Nanobody mutations against a Paenibacillus PqqD family protein

Target sequence: MLSNVVYSKNISWTLLSDSMFVFDEITNKMYLFKGLSRDFWLLIQNNSNISDVIKKLAETNNVEYTFMENKVVQITNKLVKKNLLIWS

Starting nanobody, numbered sequentially along the chain: EVQLVESGGGLVQAGGSLRLSCAASGRTVILLITGWFRQAPGKERTFVARINWSGSSTYYADSVKGRFTISRDNAKNTVYLQMNSLKPEDTAIYYCAASTSYTGDFDADYWGQGTQVTVSS

All structures and binding outcomes here are predictions from computed models, not measurements.

1. How is predicted binding affected by T100Y? Result: Negatively, by a wide margin. In the nanobody's CDR3, Thr100 only grazes target Gln74 and Asn77. With tyrosine, the model finds no reliable binding arrangement, so the ring may be too bulky here. The starting design remains the current lead.

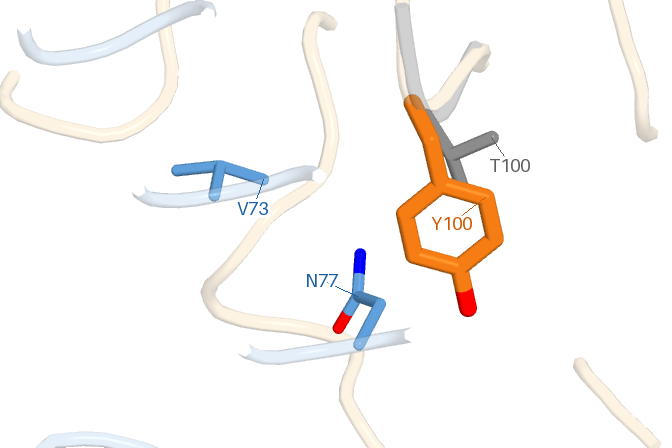
T100Y overlaid on the earlier pose near target Val73 and Asn77, with the old side chain gray, the new one orange and target residues blue. Only one of the repeated predictions is pictured each time, with dashes for its possible hydrogen bonds; some don't hold up in repeat predictions, and the text doesn't count them.

2. If W53T is introduced, does predicted binding go down? Result: Yes, it drops sharply. Trp53 in CDR2 lies against target Ile50, Ile54, Glu69 and Val73, a largely hydrophobic patch. Threonine is probably too small to cover it, and the variant cannot be placed with confidence.

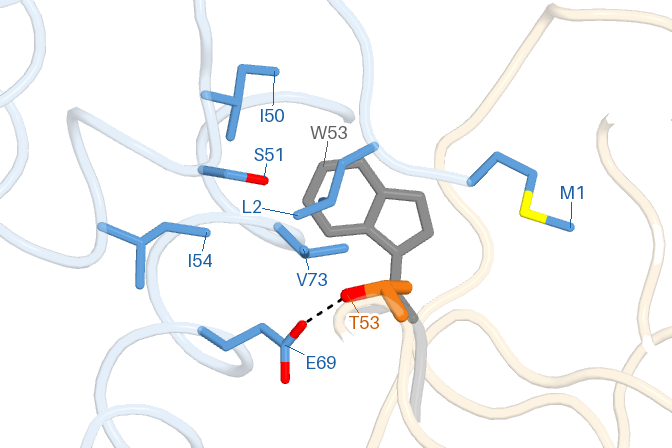
W53T with target Ile50, Ile54, Glu69 and Val73.

3. True or false: relative to the current lead, Y102R is predicted to favor binding. Result: False; it is expected to disfavor binding strongly. Tyr102 in CDR3 makes a backbone hydrogen bond to target Asn70. Arginine could in principle keep that bond, yet no dependable complex emerges, so the contact alone does not explain the loss.

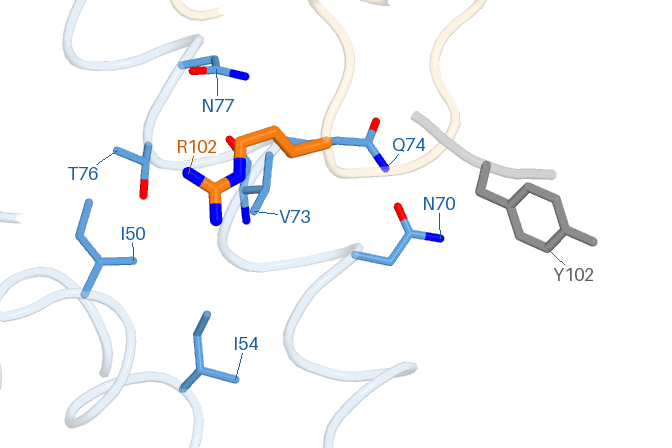
Y102R overlaid on the earlier pose near target Asn70, Val73 and Gln74.

4. What does N52G do to predicted binding? Result: It weakens it greatly. Asn52 in CDR2 hydrogen-bonds to target Glu69, whereas glycine makes no lasting contact. Nanobody Ile30 gains packing on target Thr76, but removing a side chain at 52 may leave a gap or loosen the loop.

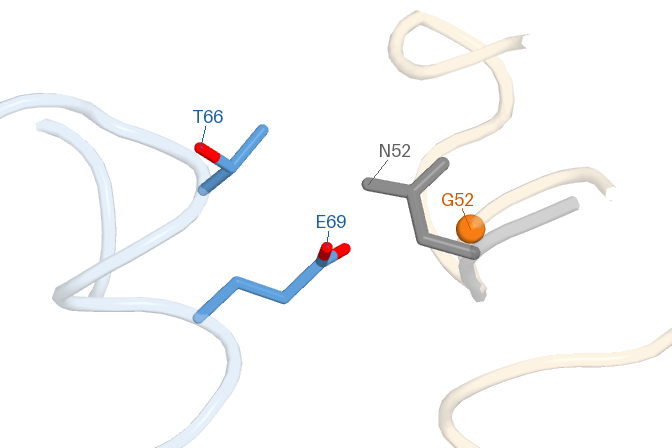
N52G with target Thr66 and Glu69.

5. Does modeled binding fall with L32D? Result: Yes, steeply. Leu32 in CDR1 rests on Glu69, Asn70 and Val73 of a target helix. Aspartate yields no trustworthy pose, plausibly because it trades nonpolar packing for a negative charge beside the acidic Glu69.

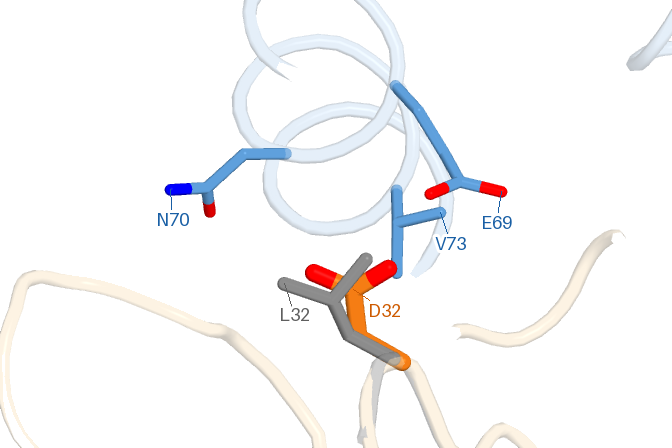
L32D overlaid on the earlier pose near target Glu69, Asn70 and Val73.

6. True or false: T28L would favor binding in the model. Result: True. Thr28 in CDR1 offers a backbone hydrogen bond to target Trp87. Leucine keeps it and also packs against target Leu2 and Trp87, while nanobody Ile30 picks up target Thr76. The added hydrophobic contact is the likely benefit, and this variant becomes the current lead.

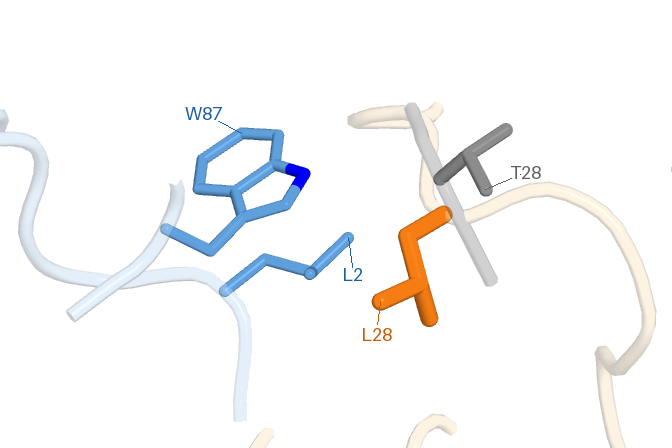
T28L with target Leu2 and Trp87.

7. How does predicted binding respond to N52F? Result: Positively. Asn52 touches and hydrogen-bonds to target Glu69; phenylalanine gives up the bond but packs on both Thr66 and Glu69. Nanobody Trp53 swaps its packing on Glu69 for a backbone hydrogen bond, and nanobody Ser56 gains contact with target Tyr65 and a hydrogen bond to Glu69. Taken with the glycine result, this suggests that filling the space matters more than polarity at 52. The current lead now carries T28L+N52F.

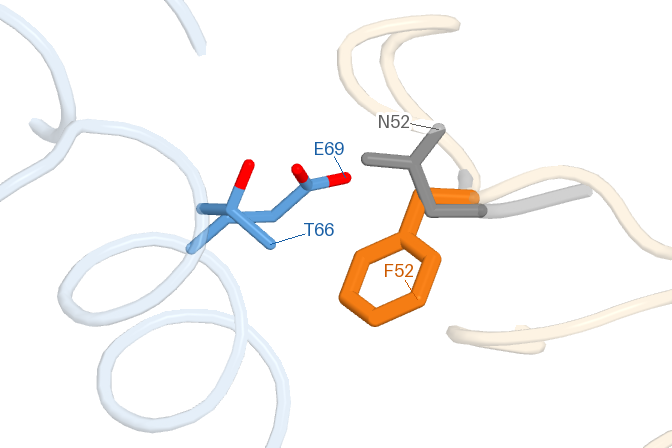
N52F with target Thr66 and Glu69.

8. If W53F is introduced, is binding expected to go down? Result: Yes, by a lot. Phenylalanine preserves the backbone hydrogen bond to target Glu69 but loses tryptophan's packing on target Ile50. The smaller ring apparently cannot reach far enough.

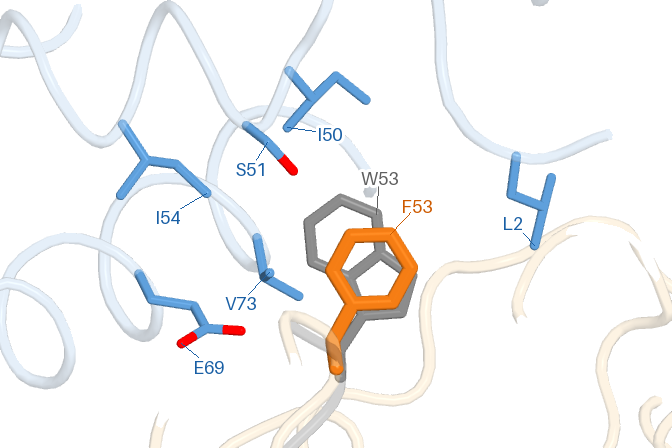
W53F with target Ile50, Ile54, Glu69 and Val73.

9. True or false: L32H+W53Y is predicted to improve on the current lead. Result: False; modeled binding is far weaker. His32 keeps leucine's contacts with target Asn70 and Val73 but loses Glu69. Tyr53 retains target Ile50 and the backbone bond to Glu69, adding Val73 and a hydrogen bond to the backbone of target Leu2. Elsewhere, nanobody Ile30, Phe52 and Ser101 lose their packing on target Leu2, Glu69 and Gln74, respectively. The blame cannot be assigned to either mutation alone.

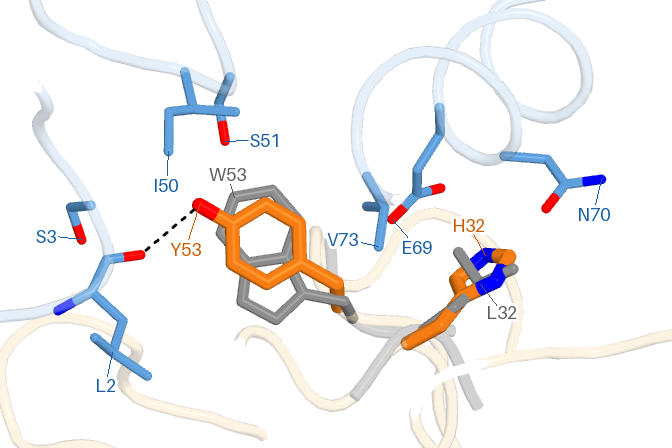
L32H+W53Y with target Leu2, Ile50, Glu69, Asn70 and Val73.

10. How is modeled binding affected by L32I+S57E? Result: Negatively, and severely. Ile32 touches the same three target residues as leucine. In CDR2, Glu57 packs on target Thr66, which serine only brushes, while nanobody Ser101 loses target Gln74. These contacts hardly explain the drop. Repulsion between the new glutamate and target Glu69 is possible, but the two mutations are not separated here.

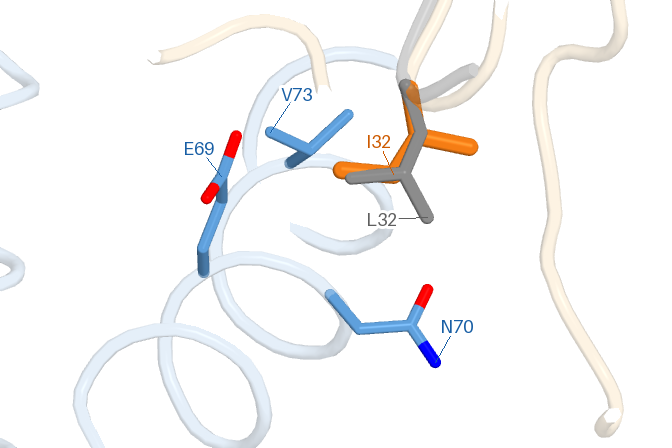
L32I with target Glu69, Asn70 and Val73.

11. Does S56P lower predicted binding? Result: Yes, drastically. Ser56 in CDR2 lies against target Tyr65 and hydrogen-bonds to Glu69. With proline, no convincing complex forms in the model. Proline restricts the backbone and lacks an amide hydrogen, so it may distort the loop.

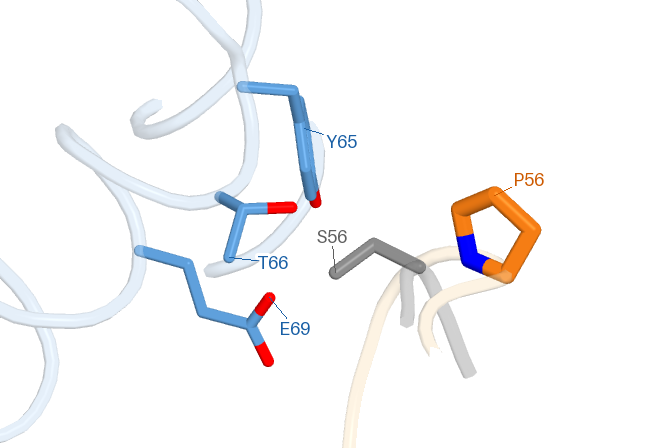
S56P overlaid on the earlier pose near target Tyr65, Thr66 and Glu69.

12. True or false: L32A would favor predicted binding. Result: False; it would heavily disfavor it. Leucine's packing on target Glu69, Asn70 and Val73 shrinks to a faint touch on Val73. Nanobody Tyr102 exchanges its backbone bond to Asn70 for a hydrogen bond to Glu69, and nanobody Ile30 loses target Leu2. Alanine seems to leave a hollow that the neighbors shift around.

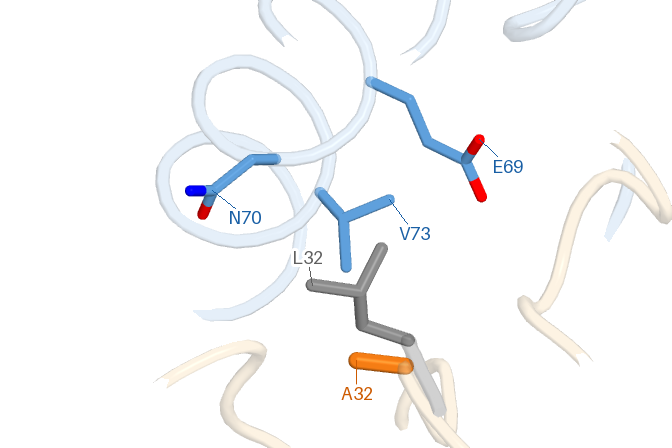
L32A with target Glu69, Asn70 and Val73.

13. How is predicted binding affected by L32I+S56L? Result: It isn't, really. Ile32 again matches leucine's contacts, and Leu56 stays on target Tyr65 without serine's hydrogen bond to Glu69. Nanobody Trp53 gains packing on target Glu69 and Val73, while a few other contacts fade. Isoleucine can thus be tolerated in this pairing, which casts suspicion on S57E in round 10. The current lead is unchanged.

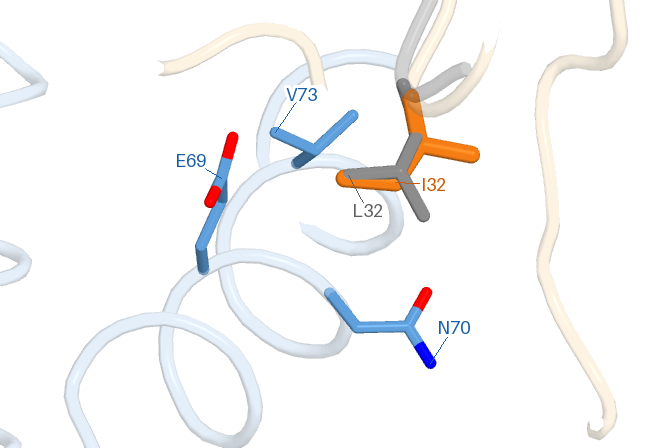
L32I with target Glu69, Asn70 and Val73.

14. If L32V is introduced, does computed binding go down? Result: Yes, it drops, though less than with alanine. Valine holds on to target Asn70 and Val73 but no longer reaches Glu69. Being one carbon short of leucine, it probably fills the site only partly.

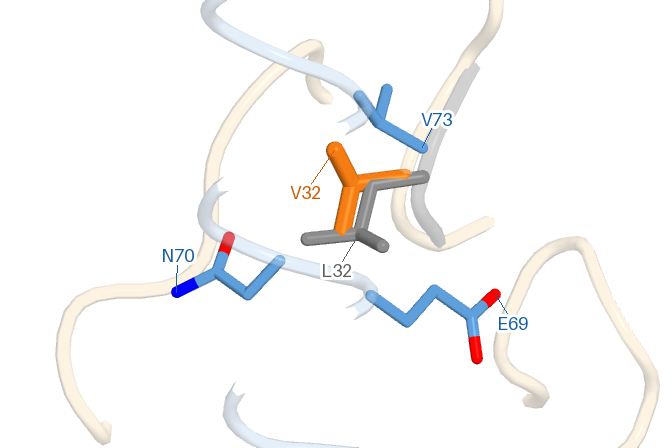
L32V with target Glu69, Asn70 and Val73.

15. True or false: L32Y is expected to strengthen binding. Result: False; predicted binding is much weaker. Tyrosine keeps all three of leucine's partners and adds a hydrogen bond to the backbone of target Thr66. However, nanobody Phe52 loses its packing on target Glu69, and Trp53 its backbone bond to that residue. The large ring may crowd CDR2.

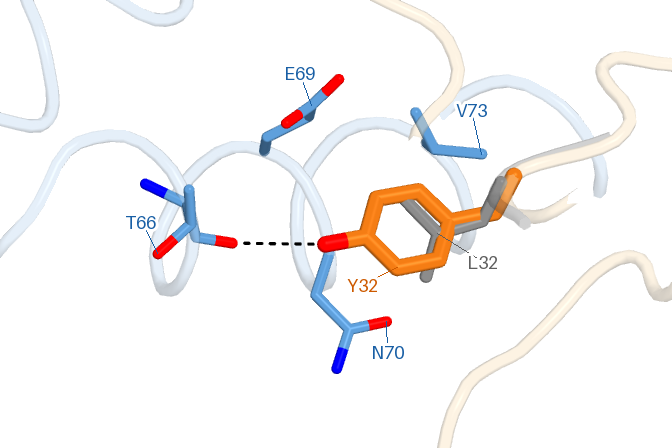
L32Y with target Thr66, Glu69, Asn70 and Val73.

16. What does L32R do to modeled binding? Result: It weakens it dramatically. Leucine's fit against target Glu69, Asn70 and Val73 gives way to an uncertain pose. Although arginine could pair with a glutamate, a long charged side chain seems ill-suited to this snug site.

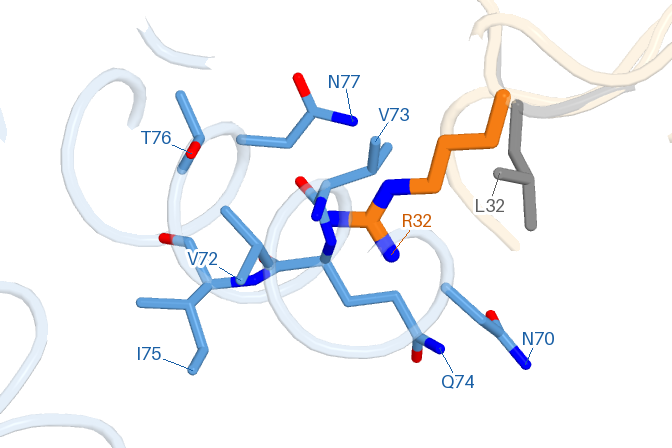
L32R overlaid on the earlier pose near target Asn70, Val73 and Gln74.

17. With S56R+T100L, does predicted binding go down? Result: No, it goes up. Arg56 packs on target Tyr65 but lacks serine's hydrogen bond to Glu69. Leu100, like threonine, only skims target Val73, Gln74 and Asn77. Nanobody Trp53 regains packing on Glu69, while Ile30 loses target Thr76 and Ser54 loses Tyr65. The contacts offer no clear explanation; a positive charge near Glu69 might help, but neither mutation is tested alone. Both join the current lead.

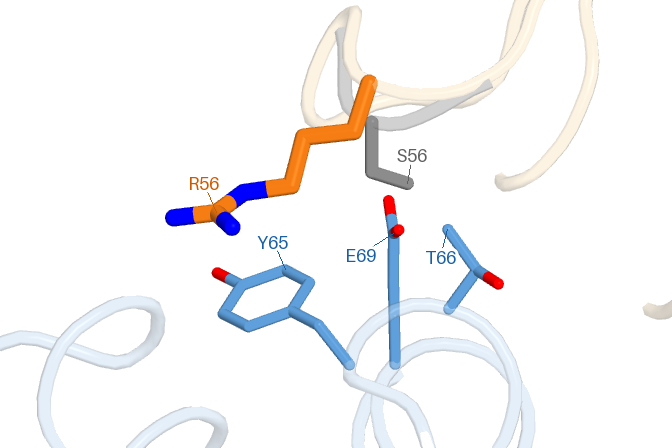
S56R with target Tyr65, Thr66 and Glu69.

18. True or false: on the current lead, W53T is predicted to favor binding. Result: False; it is expected to disfavor binding strongly, as in round 2. Threonine still touches target Glu69 but loses both the backbone bond to it and the packing on Ile50. Nanobody Val29 also loses target Asn77. The accumulated mutations apparently cannot compensate for the missing indole ring.

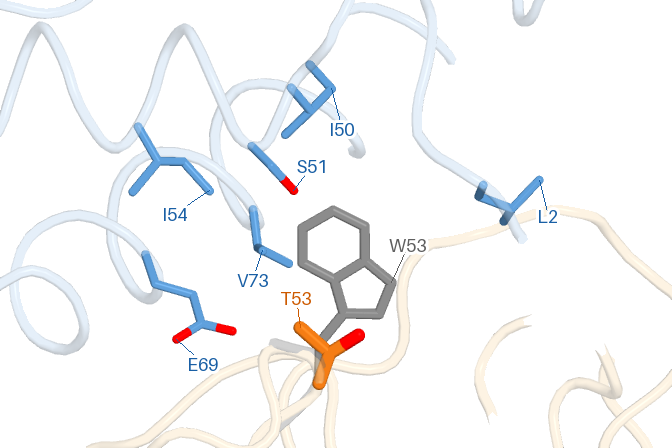
W53T with target Ile50, Ile54, Glu69 and Val73.

The best design overall carries T28L+N52F+S56R+T100L. It has a confidently modeled interface and is predicted to bind far better than the start.

Final sequence: EVQLVESGGGLVQAGGSLRLSCAASGRLVILLITGWFRQAPGKERTFVARIFWSGRSTYYADSVKGRFTISRDNAKNTVYLQMNSLKPEDTAIYYCAASLSYTGDFDADYWGQGTQVTVSS

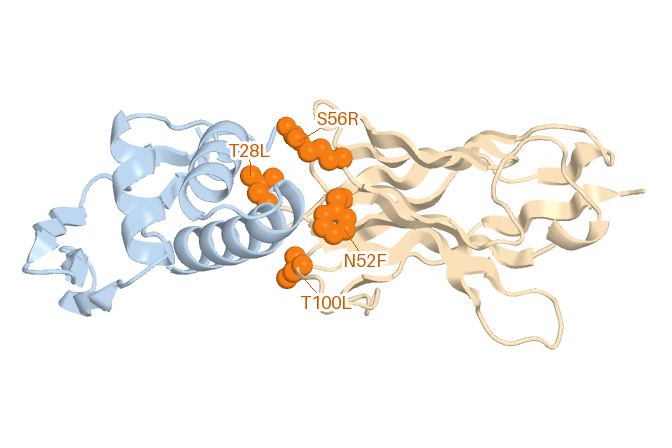
The whole final complex, with the target pale blue, the nanobody pale orange and the side chains that differ from the start as orange spheres.

The predictions favor a binder that lays well-fitted hydrophobic side chains along the target helix from Tyr65 to Asn77 and onto the neighboring Leu2, Ile50 and Trp87. In CDR1, that means leucine at 28 against target Leu2 and Trp87, supported by the untested Val29 and Ile30. Position 32 prefers a medium-sized aliphatic side chain against target Glu69, Asn70 and Val73: leucine, or possibly isoleucine.

In CDR2, the models favor phenylalanine at 52 over target Thr66 and Glu69, and tryptophan at 53 reaching target Ile50. Nanobody Trp53 and Ser54 hydrogen-bond to Glu69, while in CDR3 Tyr102 bonds through its backbone to target Asn70 and Ser101 rests on Gln74. Position 56, beside target Tyr65, is more permissive, with arginine there and leucine at 100 favored as a pair.

The predictions argue against small, charged or aromatic residues at 32, glycine at 52, smaller replacements for Trp53, proline at 56, tyrosine at 100, arginine at 102 and, less certainly, glutamate at 57. An extra hydrogen bond appears to be worth little here if it comes at the cost of the surrounding packing.